User: The target is a PDZ domain of human membrane-associated guanylate kinase, WW and PDZ domain-containing protein 2: DVVIHRKENEGFGFVIISSLNRPESGSTITVPHKIGRIIDGSPADRCAKLKVGDRILAVNGQSIINMPHADIVKLIKDAGLSVTLRIIPQE

The starting design is a 93-residue minibinder: SRKEIARRNLVRAINRLIRNLRRLIKTANPEDARAFRKMIRVLKRVRRRVQRGGRLSIAELIDIADMVQEYRKVSKRLLFNFIDAAAVFIKNQ

In silico complex, binder last:
Amino acid sequence: DVVIHRKENEGFGFVIISSLNRPESGSTITVPHKIGRIIDGSPADRCAKLKVGDRILAVNGQSIINMPHADIVKLIKDAGLSVTLRIIPQE
Amino acid sequence: SRKEIARRNLVRAINRLIRNLRRLIKTANPEDARAFRKMIRVLKRVRRRVQRGGRLSIAELIDIADMVQEYRKVSKRLLFNFIDAAAVFIKNQ
């Protein structure tokens, strides 16, 4: 798990990509949510434990594997000043 | 200067994204067209502020990115070009 802390009036600073991981013929379903960008100087960047391309499995203990992107955004906004991400590093 | 270059690049990225949104409005249902017009208003506000020497926050950048990503028809290439240009601008402001 990766925990990111932020101050009031700043974002966590990561952008989630949710629509790029469609199954292809003969492929096993992949995790649809990845870190797409990490903004320099943000809490996510300073935490140094996230990388672009990391797959996100859960937010604050709640699985997001089948969650629409808009719901994930809301979940993170509702988390307040800290968020716990369960990730699988990209290889 | 790096700040001036970053500002110009951000304004250019905003203009390209607005152009994409305007094309999408022409064939969009009323609900999507309303959303695209809102995105254009937000982008125009950011462009005006940046052109006048104002700042862009990381939180604001993320909010815009999340809003636009809800609509699959918006070009992801143009969106991420905007995100990248904005991140560089934020670094140099």

Where does it sit?

Model: Its third helix lies between the target strand carrying Val15 to Ile17 and the target helix carrying His69, Val73 and Lys77, and also reaches the target's Gly13 and Ile39 loops. Its fourth helix covers target Arg37. All structures here, and all verdicts on whether binding improves, weakens or holds, are computed rather than measured.

User: What happens with Ile62 to Val, Asp66 to Gln and Lys73 to Gly in the binder?

Model: Ile62 rests on target Gly13 and Asp66 on target Val73, while binder Lys73 has no steady partner. Predicted affinity is about unchanged, so the starting design remains the parent, the one later variants build on. Gln66 adds packing on target Val15 and His69 and hydrogen bonds to His69 and the Ile16 backbone. Losses elsewhere, including binder Lys91's salt bridge to target Asp40, may offset that.

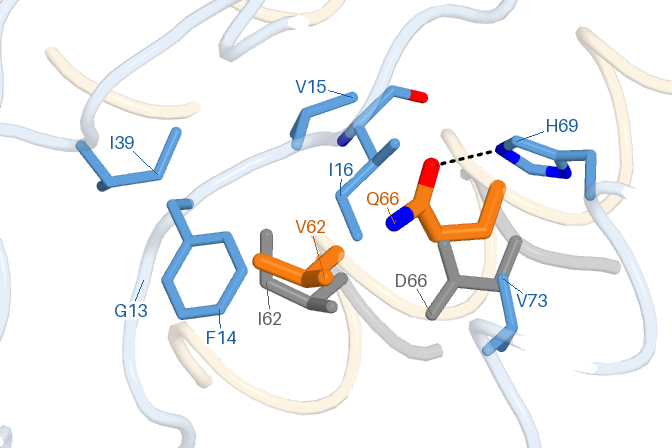
Asp66 to Gln and Ile62 to Val, old side chains gray and new ones orange, with target Gly13, Val15, His69 and Val73 in blue. Throughout, dashed lines are the polar contacts of just the one model drawn; a bond that most other predictions lack is treated as absent in the text.

User: And Ile62 to Val and Asp66 to Gln with Val88 to Ala?

Model: The first two again start on target Gly13 and Val73, and Val88 makes no lasting contact. Predicted affinity rises slightly, and this becomes the parent. Val62 and Gln66 both reach target Val15, and binder Gln66, Gln69 and Glu70 all hydrogen-bond to target His69. That fuller fit may help, though no single replacement can take the credit.

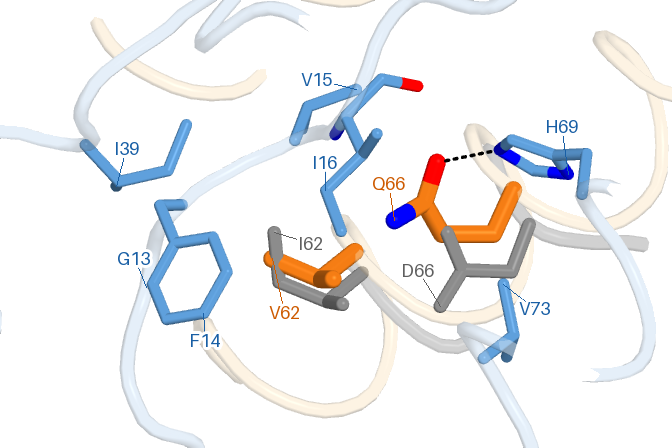
Asp66 to Gln and Ile62 to Val beside target Gly13, Val15, His69 and Val73.

User: What about Phe36 to Tyr, Gln66 to Phe and Lys76 to Glu?

Model: Gln66 sits against target Val15, His69 and Val73, Lys76 grazes target Ile17, and Phe36 has no regular partner. Predicted affinity falls sharply, and no reliable pose emerges. A rigid ring at 66 may crowd the groove and cannot keep glutamine's hydrogen bond, but the other replacements could contribute.

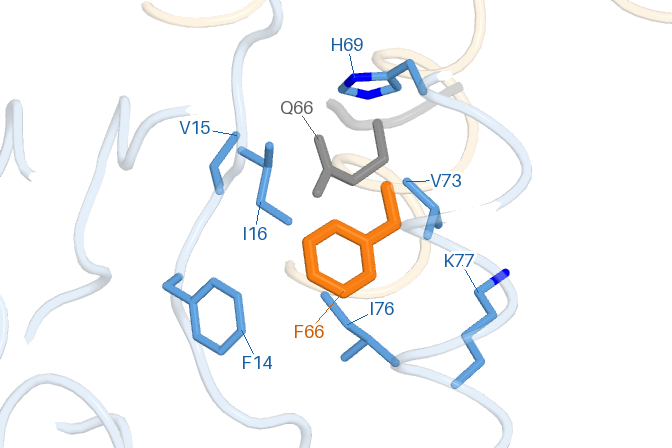
Gln66 to Phe among target Val15, His69, Val73 and Lys77.

User: How do Ile58 to Tyr and Ala59 to Leu fare?

Model: Ile58 lies against target Ile39 and Ser42, and Ala59 brushes target Glu10 and Gly11. There is a large fall in predicted affinity, with the binder's placement uncertain. Both side chains grow, perhaps beyond what these loops accommodate.

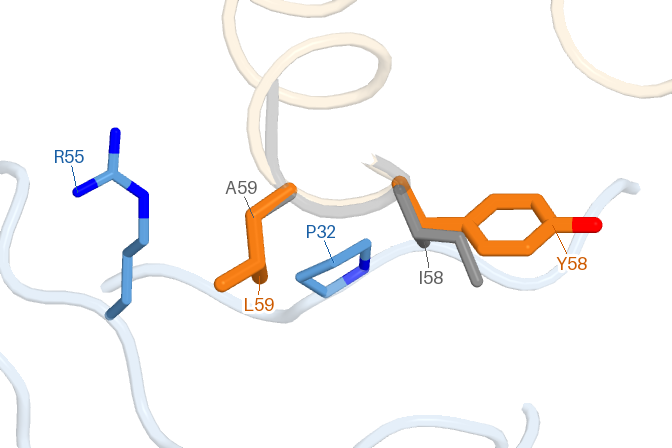
Ile58 to Tyr and Ala59 to Leu near target Pro32 and Arg55, with the parent overlaid on the new pose.

User: Suppose Val62 goes back to Ile and Gln66 to Asp?

Model: Val62 touches target Gly13 and Val15, and Gln66 touches target Val15, His69 and Val73. Predicted affinity holds about level, and the parent stays. Both restored residues lose Val15, and the hydrogen bonds to target His69 disappear, while binder Arg72 gains one to target Asn21. Those His69 bonds therefore seem dispensable.

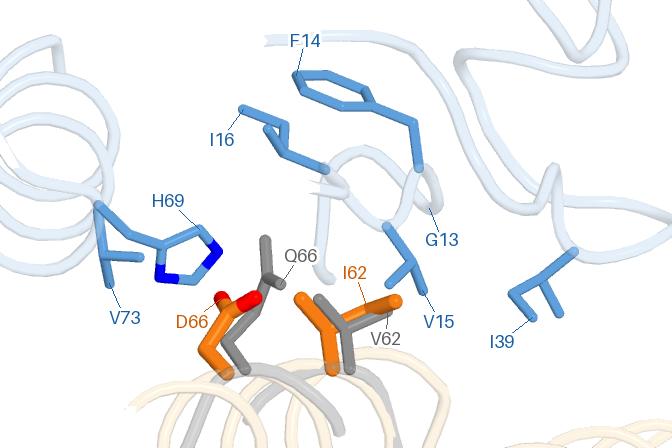
Gln66 to Asp and Val62 to Ile with target Gly13, Val15, His69 and Val73.

User: What of Val62 to Ile, Glu70 to Ile and Ala87 to Ile?

Model: Val62 meets target Gly13 and Val15, Glu70 hydrogen-bonds to target His69 and the Ala70 backbone, and Ala87 rests on target Ile39. Predicted affinity falls steeply, leaving no trustworthy pose. Since Ile62 is tolerated alongside Asp66, suspicion goes to the isoleucines at 70 and 87.

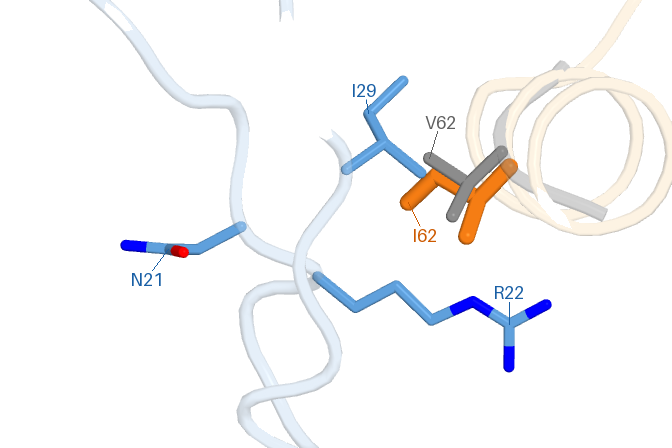
Val62 to Ile near target Asn21, Arg22 and Ile29, with the parent overlaid on the new pose.

User: And Gln69 to Met, Lys76 to Gln and Asp84 to Ile?

Model: Gln69 touches target Ile17 and hydrogen-bonds to target His69 and the Ile16 backbone. Lys76 skims Ile17, and Asp84 forms a salt bridge with target Arg37. The variant's predicted affinity falls a long way, and its pose is unsettled. Removing the charge opposite Arg37 is a plausible cause, though it is not isolated.

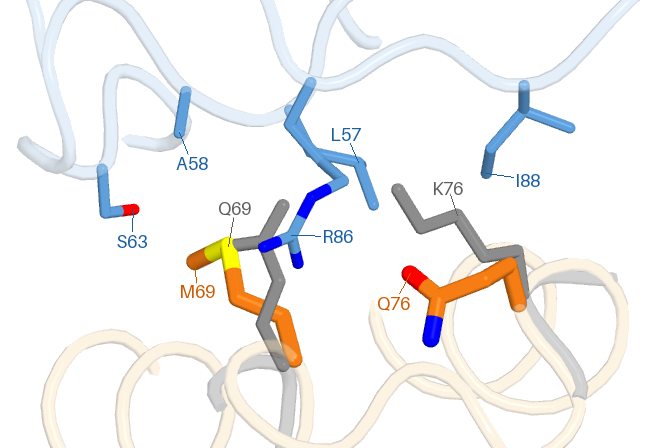
Gln69 to Met and Lys76 to Gln near target Leu57, Ser63 and Arg86, with the parent overlaid on the new pose.

User: What do Val42 to Ile and Lys76 to Arg do?

Model: Binder Val42 has no steady target contact, and Lys76 only just reaches target Ile17. A slight rise in predicted affinity makes this the parent. Arg76 lightly touches target Ser18 as well as Ile17, and Ile42 still has no partner. Such small changes do little to explain the gain.

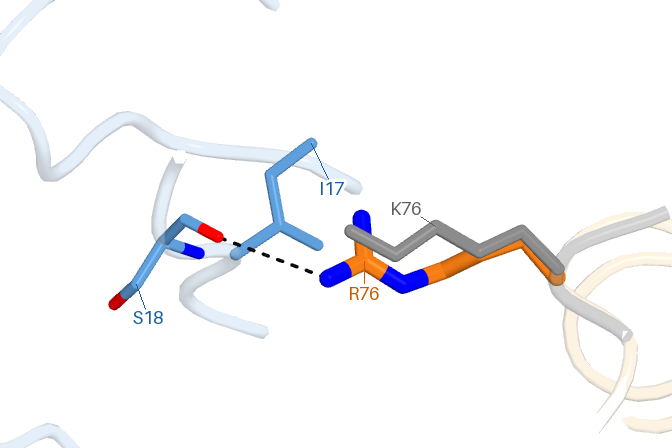
Lys76 to Arg beside target Ile17 and Ser18.

User: What about Ile58 to Ser alone?

Model: Ile58 leans on target Ile39 and Ser42. Predicted affinity falls heavily, with no dependable pose. Small, polar serine probably cannot supply the nonpolar surface that isoleucine offers Ile39.

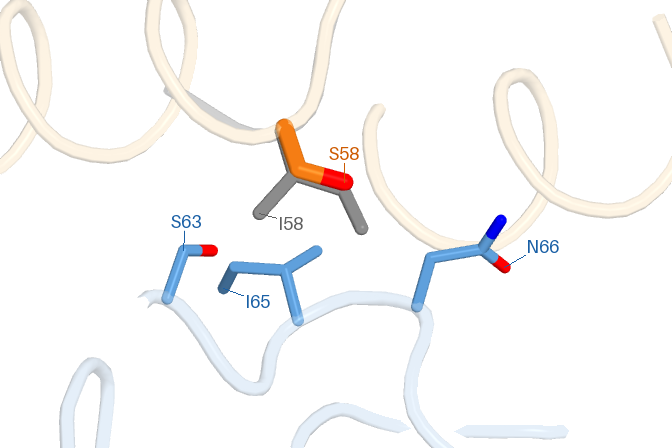
Ile58 to Ser near target Ser63, Ile65 and Asn66, with the parent overlaid on the new pose.

User: And Glu70 to Val?

Model: Glu70 lies against target His69 and Ala70, hydrogen-bonding to both. Predicted affinity falls, and the binder cannot be placed with confidence. Valine's side chain cannot make those bonds, and its branching next to the backbone suits a helix less well. Either could matter.

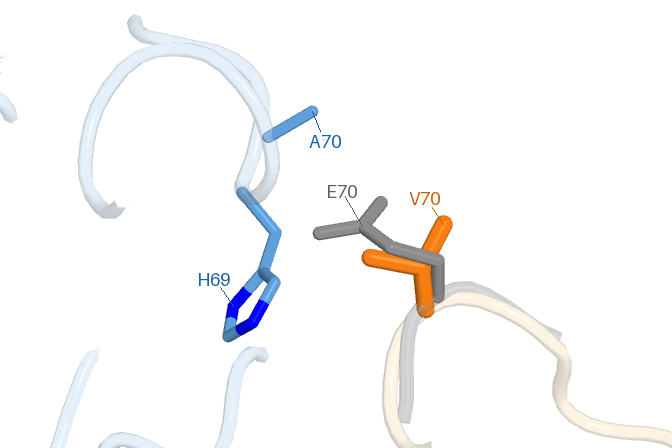
Glu70 to Val beside target His69 and Ala70.

User: How about Leu61 to Ile, Arg72 to Val and Asp84 to Trp?

Model: Leu61 contacts target Ile39, Arg72 grazes target Leu20, and Asp84 pairs with target Arg37. Predicted affinity falls far below the parent's, and the pose is unreliable. The salt bridge is again a suspect, but so are tryptophan's bulk and the other two replacements.

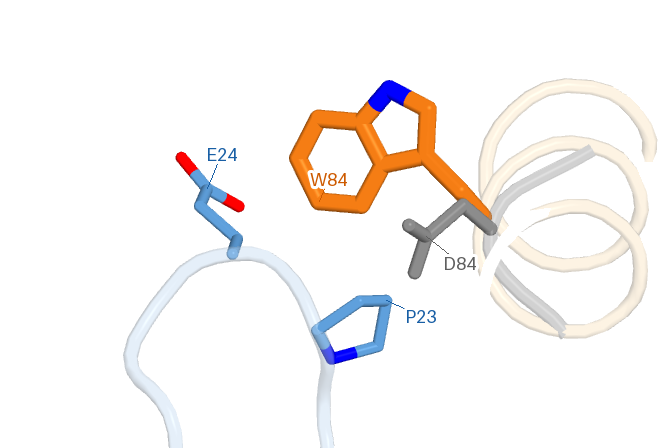
Asp84 to Trp near target Pro23 and Glu24, with the parent overlaid on the new pose.

User: What does Glu70 to Thr give?

Model: Glu70 starts with its bonds to target His69 and Ala70. Here too, predicted affinity falls. Thr70 scarcely reaches His69, although binder Arg72 gains a hydrogen bond to the target's Ser18 backbone. Polarity alone seems insufficient: like valine, threonine is short, uncharged and branched near the backbone.

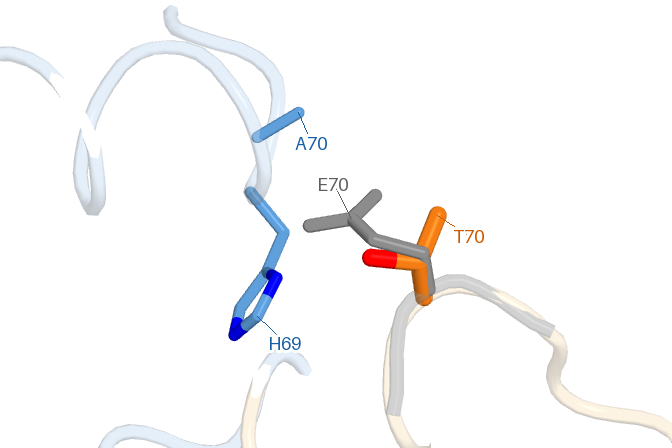
Glu70 to Thr beside target His69 and Ala70.

User: And Leu61 to Phe, Phe80 to Thr and Ala87 to Trp?

Model: Leu61 sits on target Ile39, which Ala87 now only brushes, and Phe80 spans target Ile17 and Arg37. The fall in predicted affinity is large, with no convincing pose. Crowding around Ile39, losing the ring at 80, or both could be responsible.

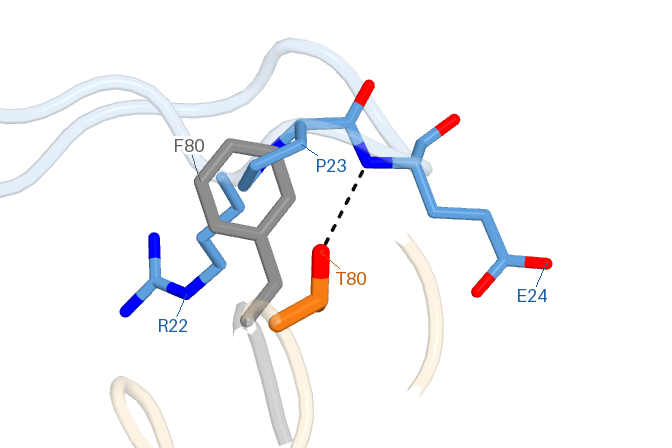
Phe80 to Thr near target Arg22, Pro23 and Glu24, with the parent overlaid on the new pose.

User: What happens with Ile58 to Arg?

Model: Ile58 is nestled against target Ile39 and Ser42. Predicted affinity falls sharply, and the pose is in doubt. Taken with serine and the variant containing tyrosine, this suggests the spot prefers a medium-sized aliphatic side chain.

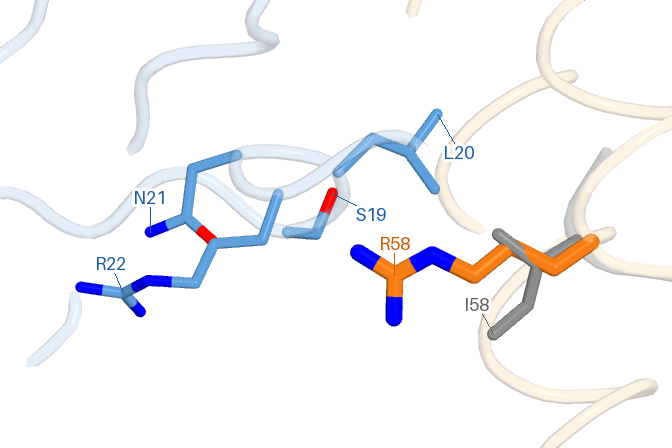
Ile58 to Arg near target Ser19 to Arg22, with the parent overlaid on the new pose.

User: What about Val62 to Ile with Arg76 to Glu?

Model: Val62 rests on target Gly13, and Arg76 skims target Ile17 and Ser18. Predicted affinity falls. Ile62 now also reaches target Ile39, while binder Ile58 leaves target Ile39 and Ser42 for Gly11. Glu76 only grazes Ile17, and binder Gln69 loses its bond to target Ile16. The charge reversal or the shift of Ile58 may be to blame, since Ile62 is tolerated in an earlier setting.

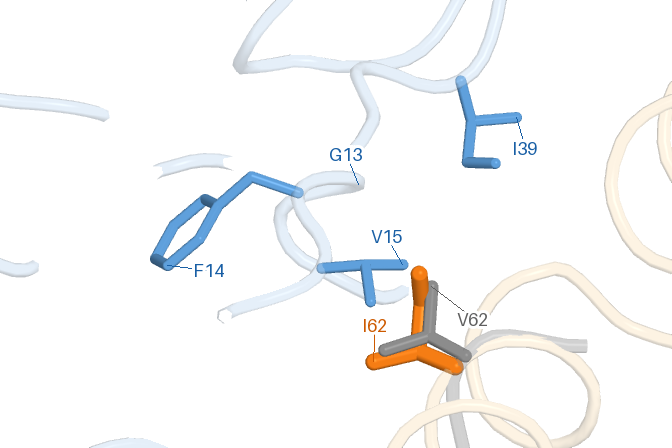
Val62 to Ile among target Gly13, Phe14, Val15 and Ile39.

User: And Gln69 to Ala?

Model: Gln69 hydrogen-bonds to the target's Ile16 backbone and lies against Ile17. Predicted affinity rises greatly, and the variant becomes the parent. Ala69 touches target Ile16, Ile17 and His69 only lightly, but the fourth helix gains packing: binder Arg76 on target Ile17, Phe80 on target Gly36, and Ile83 on target Val15. Small, helix-friendly alanine may let the binder settle more snugly. Binder Glu70 loses its hydrogen bonds, so those alone may not explain why replacing it is costly.

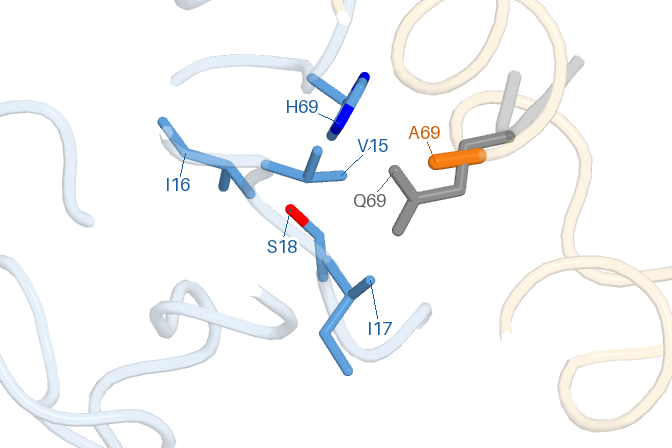
Gln69 to Ala beside target Val15 to Ser18 and His69.

User: Which design is best overall?

Model: It carries Val42 to Ile, Ile62 to Val, Asp66 to Gln, Gln69 to Ala, Lys76 to Arg and Val88 to Ala: SRKEIARRNLVRAINRLIRNLRRLIKTANPEDARAFRKMIRILKRVRRRVQRGGRLSIAELVDIAQMVAEYRKVSRRLLFNFIDAAAAFIKNQ

Its predicted affinity is far above the starting design's, and its interface is modelled with moderate confidence.

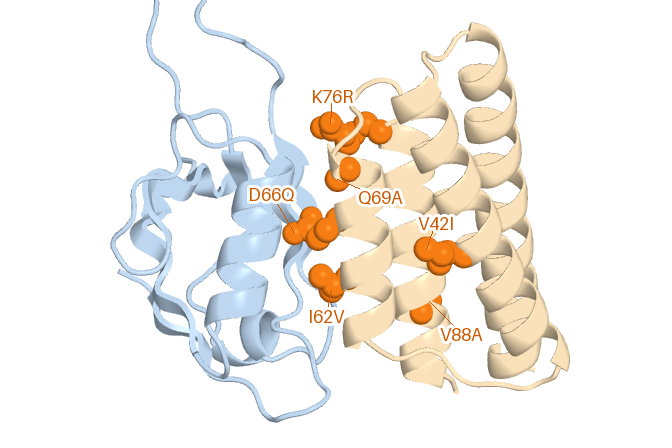
The whole final complex, target pale blue and binder pale orange, with side chains that differ from the start as orange spheres.

User: What does this target want from a binder?

Model: The predictions favor close nonpolar packing with a few polar anchors. The clearest evidence, from single replacements, supports isoleucine at binder position 58 against target Ile39 and Ser42, small alanine at 69 facing the target strand, and glutamate over valine or threonine at 70.

The rest comes from contacts and combined replacements, so it is less certain. The favored design has aliphatic Leu61 on target Ile39, Val62 on target Gly13, and Gln66 bonded to the target's Ile16 backbone, though isoleucine and aspartate together serve about as well at 62 and 66. Aromatic Phe80, aliphatic Ile83 and long Arg76 cover the target's Val15, Ile17 and Arg37, while acidic Asp63 and Asp84 pair with target Lys77 and Arg37.

The predictions disfavor polar or charged residues at binder position 58 and short, branched ones at 70. More tentatively, they argue against large rings at 61, 66 or 87, an acid at 76, and giving up Phe80 or Asp84. They also suggest that a hydrogen bond can be worth losing when a smaller side chain lets its neighbors pack better.